# Reading an antibody interface with a TRAM domain protein

The target is a TRAM domain-containing protein from Candidatus Minimicrobia vallesae: MNKVAQVDGVKVLNINELAKSLRMSYLPGDELDLELSQKGQDSHQAVGYLKDGTMVVVENAKRYIGQTKKIEIIRSLQTDAGKMMFAKLVG

The starting binder is an antibody Fv, numbered sequentially along each chain: VH: EVQLQQSGTVLARPGASVKMSCEASGYTYSTVIWHWVKQRPGQGLEWIGAIFDYLGSISYIQKFKGKAKLTAVTSTTSVYMELSSLTNEDSAVYYCTLIDPSEPPLYWGQGTLVTVSA VL: EIVLTQSPVTLSVTPGDSVSLSCRASRDVGTYLHWFQQTSHESPRLLIKYASTLESGIPSRFSGSGSGTDFTLSINSVETEDFGMYFCQQDLTIELTFGGGTKLEIK

A model of the two together, with the target as the first chain:
């Protein structure tokens, strides 16, 4: 039987951080700054990525590829390929 | 305004196949998920599967793998569902629905009635 | 696999009564929970989207609340056209799931 080493105190902090990372999602209406790094599938879209690799599709943002822009979350979506988010530019 | 128009009523014999369609008009969104949903008379709604255009993926609930086949034509705003090896259990109304994650109204077609009888 | 459980199964009321319908998710769906009305022989009609946002054209007597796993559809002063079936539906995941429905019927 394999021993699973659990270190008191450190395990609690790791579990809380991991749970937050796994369960944490932005809610509709949340704002954040996002670096827009590439074109989306639609010619008007731009795509950025969160630190955890979540793809964020931003509508009407093609002209700002290469820039960091404030965006508002429209929704998140869980797919077989991982989590995606959809957003719009803030004014 | 997006409108979904589904193909007409189908009368079929057991063992046959049926292919039905759903066509969107007024569609301007680039990212959509097409869903198909079954409803037997007097019963609830049952998800069959989806085409997610953006990912180019097709998903089915386990019950409908091998029973339903979803397809889309890349140059049109139409999706199709084929049901094979029909039985009385397949008699139902089948809805298509469209979800646009970028701008959230949910659209439903008018439904396609399929009746399977000996 | 996200299961939605609606209660009650049937709710018998008199026009003018105020009612609440419950939808419980088997896991956290955030606010990706929607409410539909279905009358006989028609496709579902969206009432409330994202737990609490009233769909355009829906009377203000309808409201929704909740997040995570517990959701409520409220109808303030039920009118005769409100009788029928009510479903909740989640779309946090690609696989949609639907509640079994609550039948709102005249007492």

The target's site spans a strand from Ile74 to Gln78, the loop after it, and a hydrophobic patch including Met55, Val57, Met84 and Phe86. Gln41, Gln45 and Glu59 lie around the rim. All structures and binding outcomes here are computer predictions, not measurements. Each candidate modifies the working design, the best so far.

## The heavy-chain loops

Heavy-chain Leu55 packs on target Thr79 and Met84, while heavy-chain Ile99 grazes target Arg75. Would L55F + I99S bind less well than the working design?

Result: Yes, less well, the prediction says. No reliable pose emerges. The ring may crowd its site, or serine may leave CDR-H3 poorly supported.

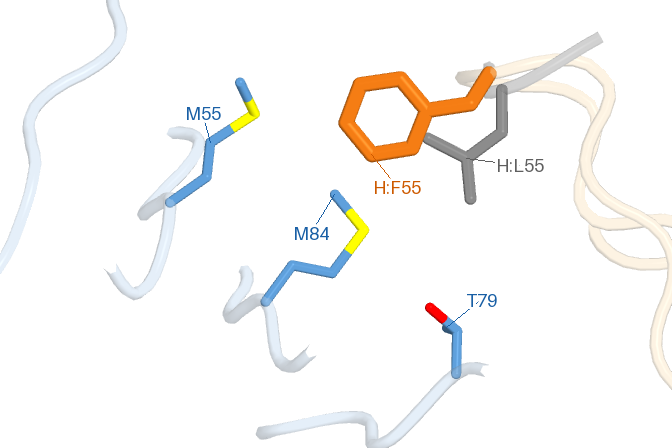
Heavy-chain L55F beside target Thr79 and Met84, with the old side chain gray, the new orange and the target blue. Throughout, dashed lines are the polar contacts of just the one model drawn; the description keeps to bonds found in a majority of the models.

Heavy-chain Ser30 and Thr31 hydrogen-bond to target Asp42 and Gln45, and heavy-chain Tyr54 covers target Gln41, Met55, Val57 and Met84. Does S30F + T31H + Y54Q reduce affinity?

Result: Yes, predicted affinity decreases. The pose is uncertain, but polar glutamine seems a poor replacement for a ring on hydrophobic ground.

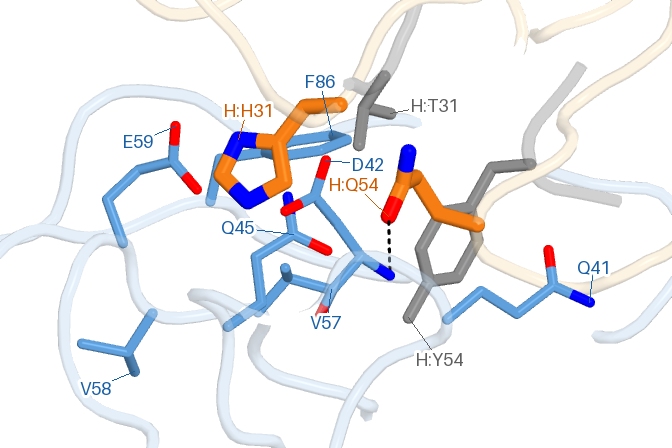
Heavy-chain Y54Q and T31H near target Gln45, Val57 and Phe86.

## Along the strand from Arg75

Heavy-chain Ser59 barely reaches target Asp80, and light-chain Leu92 meets target Gln78 through packing and a backbone hydrogen bond. If the working design acquires S59K + L92F, which way does binding move?

Result: Probably nowhere; the prediction stays flat. Lys59 gains a salt bridge to Asp80, perhaps too exposed to help, and Phe92 keeps leucine's contacts.

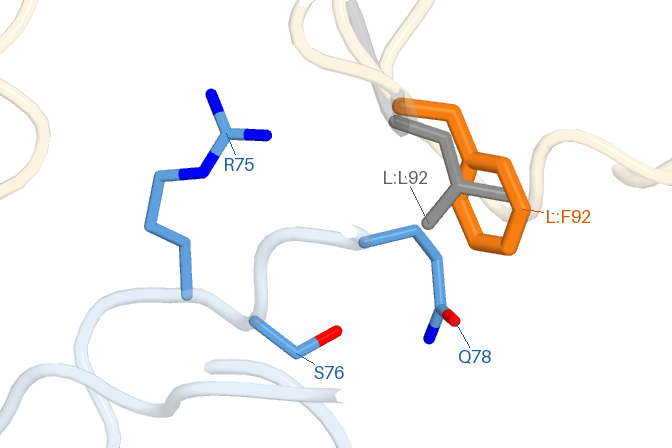
Light-chain L92F beside target Gln78.

Heavy-chain Pro101 rests on target Arg75 and Phe86. Does heavy-chain P101I + light-chain L92V tend to improve or spoil binding?

Result: It seems to do neither in the model. Ile101 keeps both partners, and Val92 touches target Met24 while retaining the backbone bond, which probably matters more than its side chain.

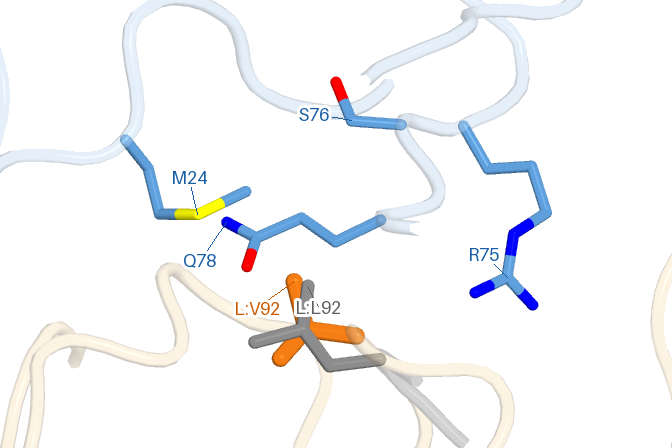
Light-chain L92V near target Met24 and Gln78.

Heavy-chain Ile33 packs on target Leu77, next to the Gln78 held by light-chain Leu92. Does I33D + L92I bind more tightly?

Result: No, far less tightly by prediction, with no trustworthy pose. Since position 92 has accepted other hydrophobic residues, a charge beside Leu77 is the likelier problem.

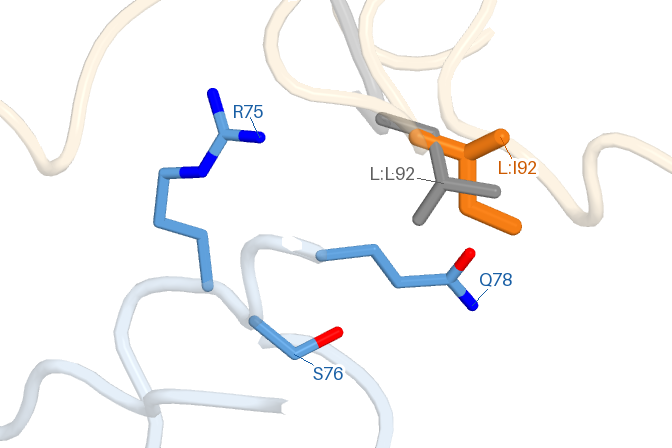
Light-chain L92I near target Gln78, overlaid on the working design's pose.

Light-chain Tyr32 packs on target Pro28, Arg75 and Ser76, and hydrogen-bonds to Ser76. How does light-chain Y32E + L92V compare with the working design?

Result: It is predicted to bind more weakly, and its placement is unclear. L92V was tolerated earlier, so suspicion falls on losing the tyrosine, even though glutamate could complement Arg75.

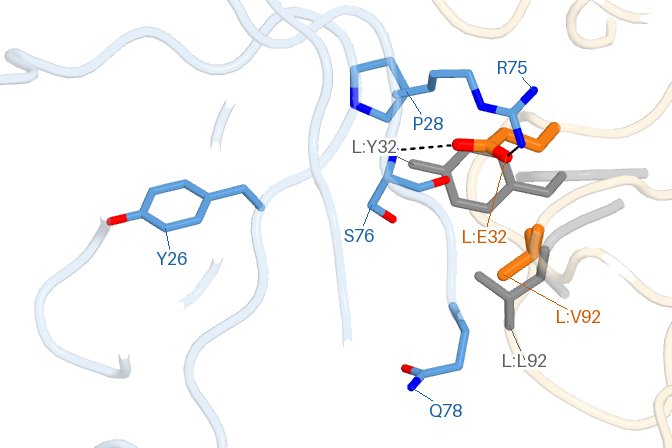
Light-chain Y32E and L92V near target Pro28, Arg75, Ser76 and Gln78.

Light-chain Ile94 packs on target Leu77 and Thr79 and, like Leu92, bonds to the Gln78 backbone. Would light-chain L92T + I94Y bind less well?

Result: Yes, modelled binding weakens. No dependable pose shows why, though a bulky tyrosine might disturb the close backbone pairing.

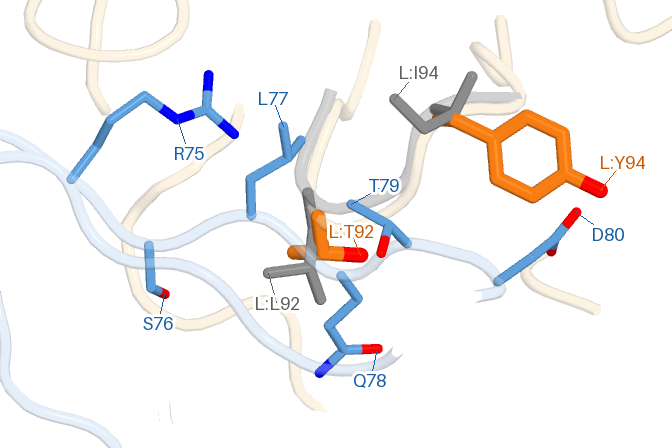
Light-chain I94Y and L92T along target Leu77 to Thr79, overlaid on the working design's pose.

Light-chain Thr31 only brushes target Pro28, as heavy-chain Ser59 does Asp80. Does heavy-chain S59R + light-chain T31Y + I94K reduce affinity?

Result: Yes, predicted affinity drops sharply, leaving the pose unresolved. Lysine may suit Leu77 poorly, but the three mutations cannot be separated.

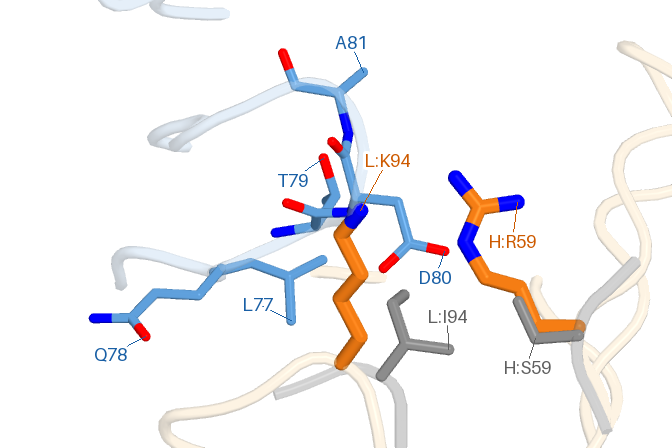
Light-chain I94K and heavy-chain S59R near target Leu77 and Asp80, overlaid on the working design's pose.

Heavy-chain Ile33 and light-chain Tyr32 touch target Leu77 and Ser76, respectively. With I33F + Y32A, which way does binding move?

Result: Steeply downward in the prediction, with no settled pose. Alanine cannot supply tyrosine's packing or hydroxyl, and phenylalanine may be too large at position 33.

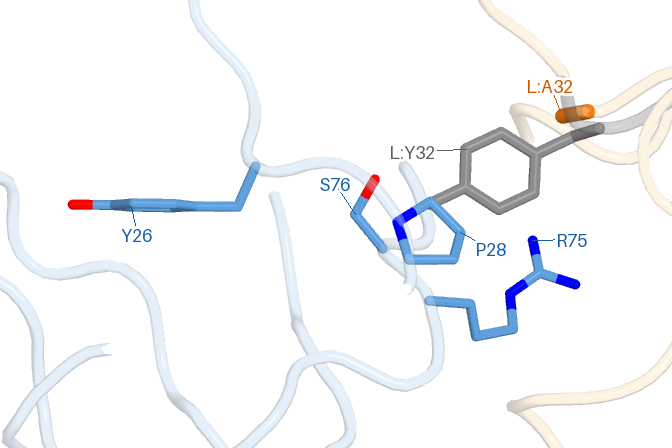
Light-chain Y32A near target Pro28, Arg75 and Ser76, overlaid on the working design's pose.

## Around Met84 and Glu59

Heavy-chain Phe52 covers target Leu77, Thr79 and Met84, and heavy-chain Ser102 hydrogen-bonds to target Glu59. Does F52I + S102K, together with light-chain Y32D at the Ser76 contact, improve or spoil binding?

Result: It is predicted to spoil it badly. The geometry is uncertain, but losing two contacting rings plausibly outweighs any attraction between lysine and Glu59.

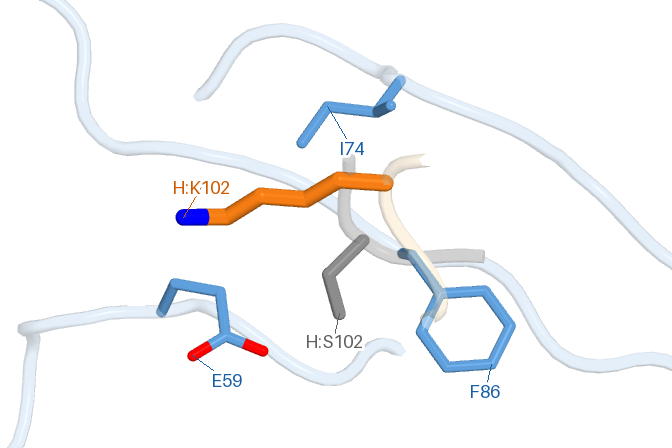
Heavy-chain S102K near target Glu59 and Phe86.

Heavy-chain Ser30 touches target Asp42, heavy-chain Tyr54 the hydrophobic patch, and light-chain Tyr32 the strand. Does S30H + Y54V + Y32S bind more tightly?

Result: No, less tightly in the model, and without a convincing pose. Valine is hydrophobic, but it and serine may be too short to replace the rings.

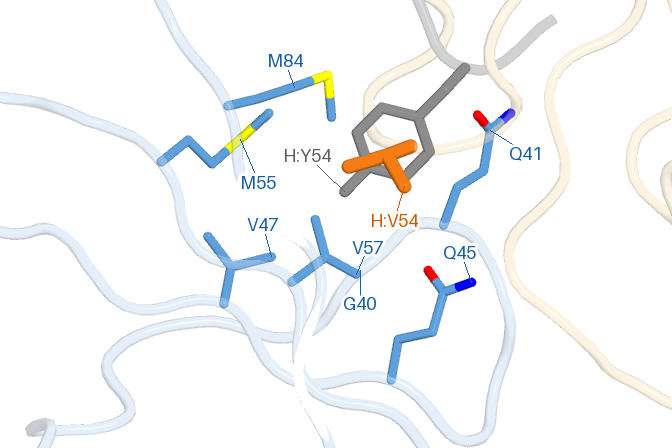
Heavy-chain Y54V facing target Met55, Val57 and Met84.

Heavy-chain Phe52, Ile99 and Ser102 lie by target Leu77, Arg75 and Glu59, respectively. How does F52H + I99R + S102R compare?

Result: Its predicted binding is weaker, and its pose doubtful. Histidine brings polarity to a greasy spot, and Arg99 could repel target Arg75.

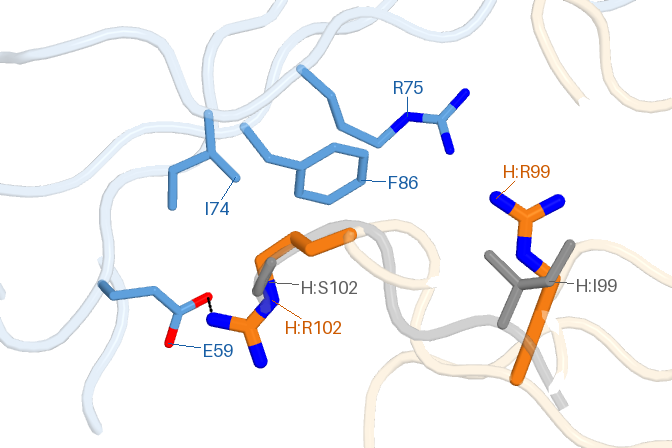
Heavy-chain S102R and I99R near target Glu59 and Arg75.

Heavy-chain Tyr54 lies on the hydrophobic patch, with heavy-chain Ser59 off by target Asp80. Would Y54R + S59K bind less well?

Result: Yes, much less well by prediction, with no reliable placement. S59K was tolerated before, which suggests that the patch rejects arginine's charge.

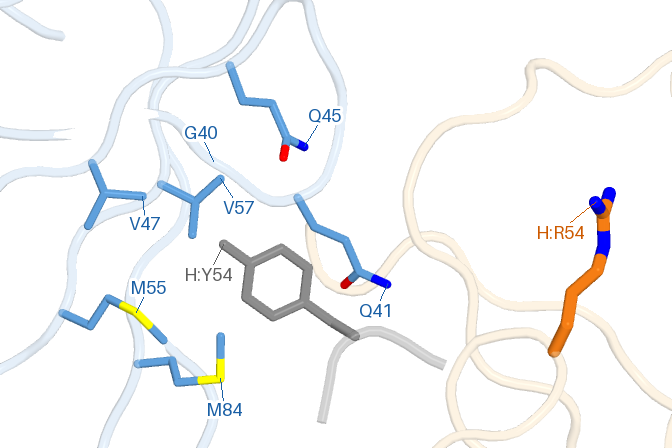
Heavy-chain Y54R near target Met55, Val57 and Met84, overlaid on the working design's pose.

Light-chain Asp91 forms a salt bridge and a backbone hydrogen bond with target Arg75, while heavy-chain Ser102 bonds to target Glu59. Does S102R + D91Y reduce affinity?

Result: Yes, computed affinity decreases. Arg102 gains a salt bridge to Glu59, but Tyr91 gives up the one to Arg75. Tyr91 also packs on target Leu77, which heavy-chain Ile33 and Phe52 no longer touch. The new bridge apparently cannot repay these losses.

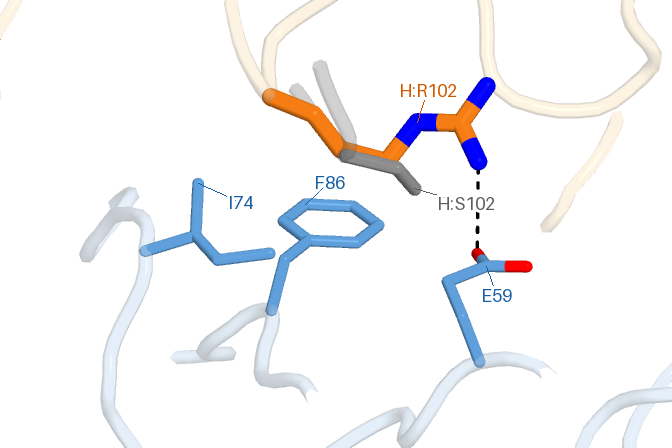
Heavy-chain S102R beside target Glu59 and Phe86.

## The rim near Gln41 and Gln45

Heavy-chain Ser30 bonds to target Asp42, heavy-chain Ser59 skims Asp80, and light-chain Leu92 holds Gln78. With S30R + S59N + L92F, which way does binding move?

Result: It most likely stays flat, according to the model. Arg30 trades the Asp42 bond for packing on Gln41, Asn59 hydrogen-bonds to Asp80, and Phe92 keeps the backbone bond. These peripheral polar contacts seem to count for little.

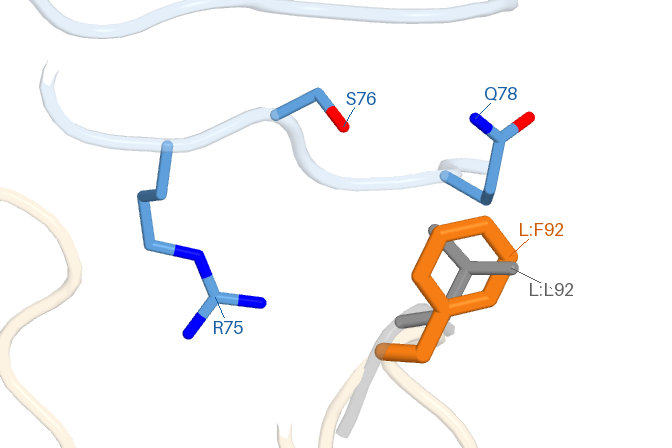
Light-chain L92F beside target Ser76 and Gln78.

Heavy-chain Tyr54 packs on target Gln41, Met55, Val57 and Met84, whereas light-chain Gly30 has no steady target contact. Does Y54F + G30S improve or spoil binding?

Result: It is predicted to improve it, and this candidate becomes the working design. Phe54 keeps all that packing and adds a backbone hydrogen bond to Gln41, while Ser30 stays clear of the target. Removing a hydroxyl from hydrophobic surroundings may help, though a loop effect from Ser30 remains possible. Heavy-chain Ile33 loses touch with target Leu77, so that contact itself appears dispensable.

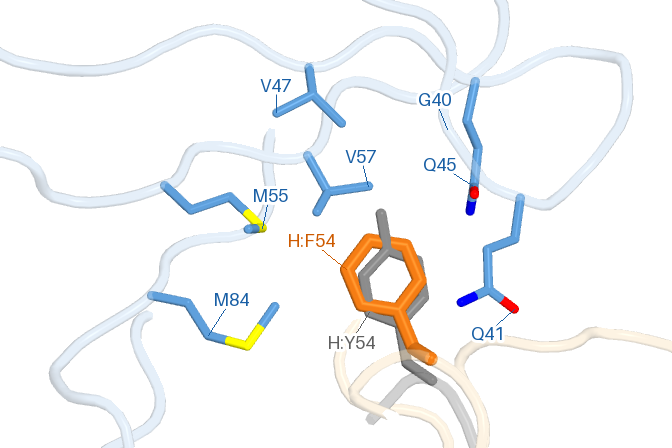
Heavy-chain Y54F among target Gln41, Met55, Val57 and Met84.

Heavy-chain Thr31 now packs on target Phe86, and heavy-chain Pro104 and Pro105 make no lasting target contact. Does T31V + P104L + P105G bind more tightly than the working design?

Result: Yes, far more tightly by prediction, and the mutations are kept. Val31 packs on target Gln45 and Phe86, and its backbone bonds to Glu59. Leu104 reaches target Ile74 and Arg75. Gly105 makes no steady contact, but replacing both prolines may let CDR-H3 bring the leucine into place. No mutation can take sole credit.

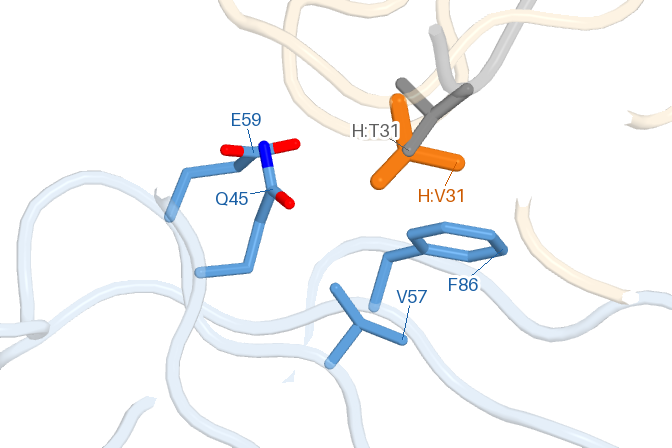
Heavy-chain T31V among target Gln45, Glu59 and Phe86.

## What the target asks of a binder

The best design carries heavy-chain T31V + Y54F + P104L + P105G and light-chain G30S: VH: EVQLQQSGTVLARPGASVKMSCEASGYTYSVVIWHWVKQRPGQGLEWIGAIFDFLGSISYIQKFKGKAKLTAVTSTTSVYMELSSLTNEDSAVYYCTLIDPSELGLYWGQGTLVTVSA VL: EIVLTQSPVTLSVTPGDSVSLSCRASRDVSTYLHWFQQTSHESPRLLIKYASTLESGIPSRFSGSGSGTDFTLSINSVETEDFGMYFCQQDLTIELTFGGGTKLEIK

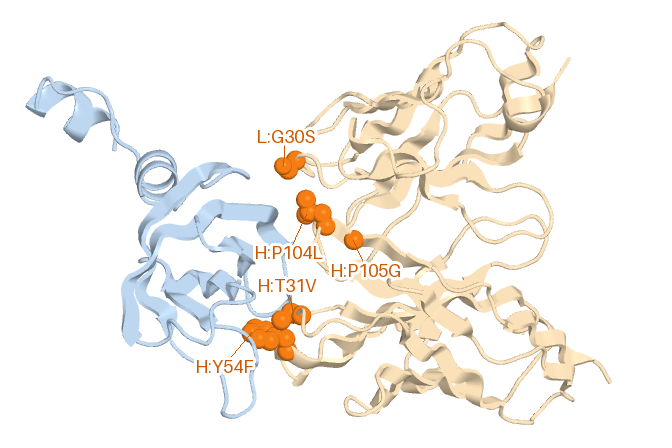
The final complex, with the target pale blue, the binder pale orange and the changed side chains as orange spheres.

The predictions favor hydrophobic cover from the heavy chain: phenylalanines at 52 and 54 over target Leu77, Met55, Val57 and Met84, valine at 31 against Phe86, and leucine at 104 against Ile74 and Arg75.

From the light chain, they favor Tyr32 at target Ser76, acidic Asp91 at Arg75, and Ile94 at Leu77 and Thr79. The backbones of positions 92 and 94 should pair with Gln78, while the side chain at 92 can be leucine, valine or phenylalanine.

They argue against shrinking the contacting rings, putting charge on the hydrophobic patch or beside Leu77, and relying on extra salt bridges to Asp80 or Glu59. Because every candidate combines mutations, these preferences remain inferences.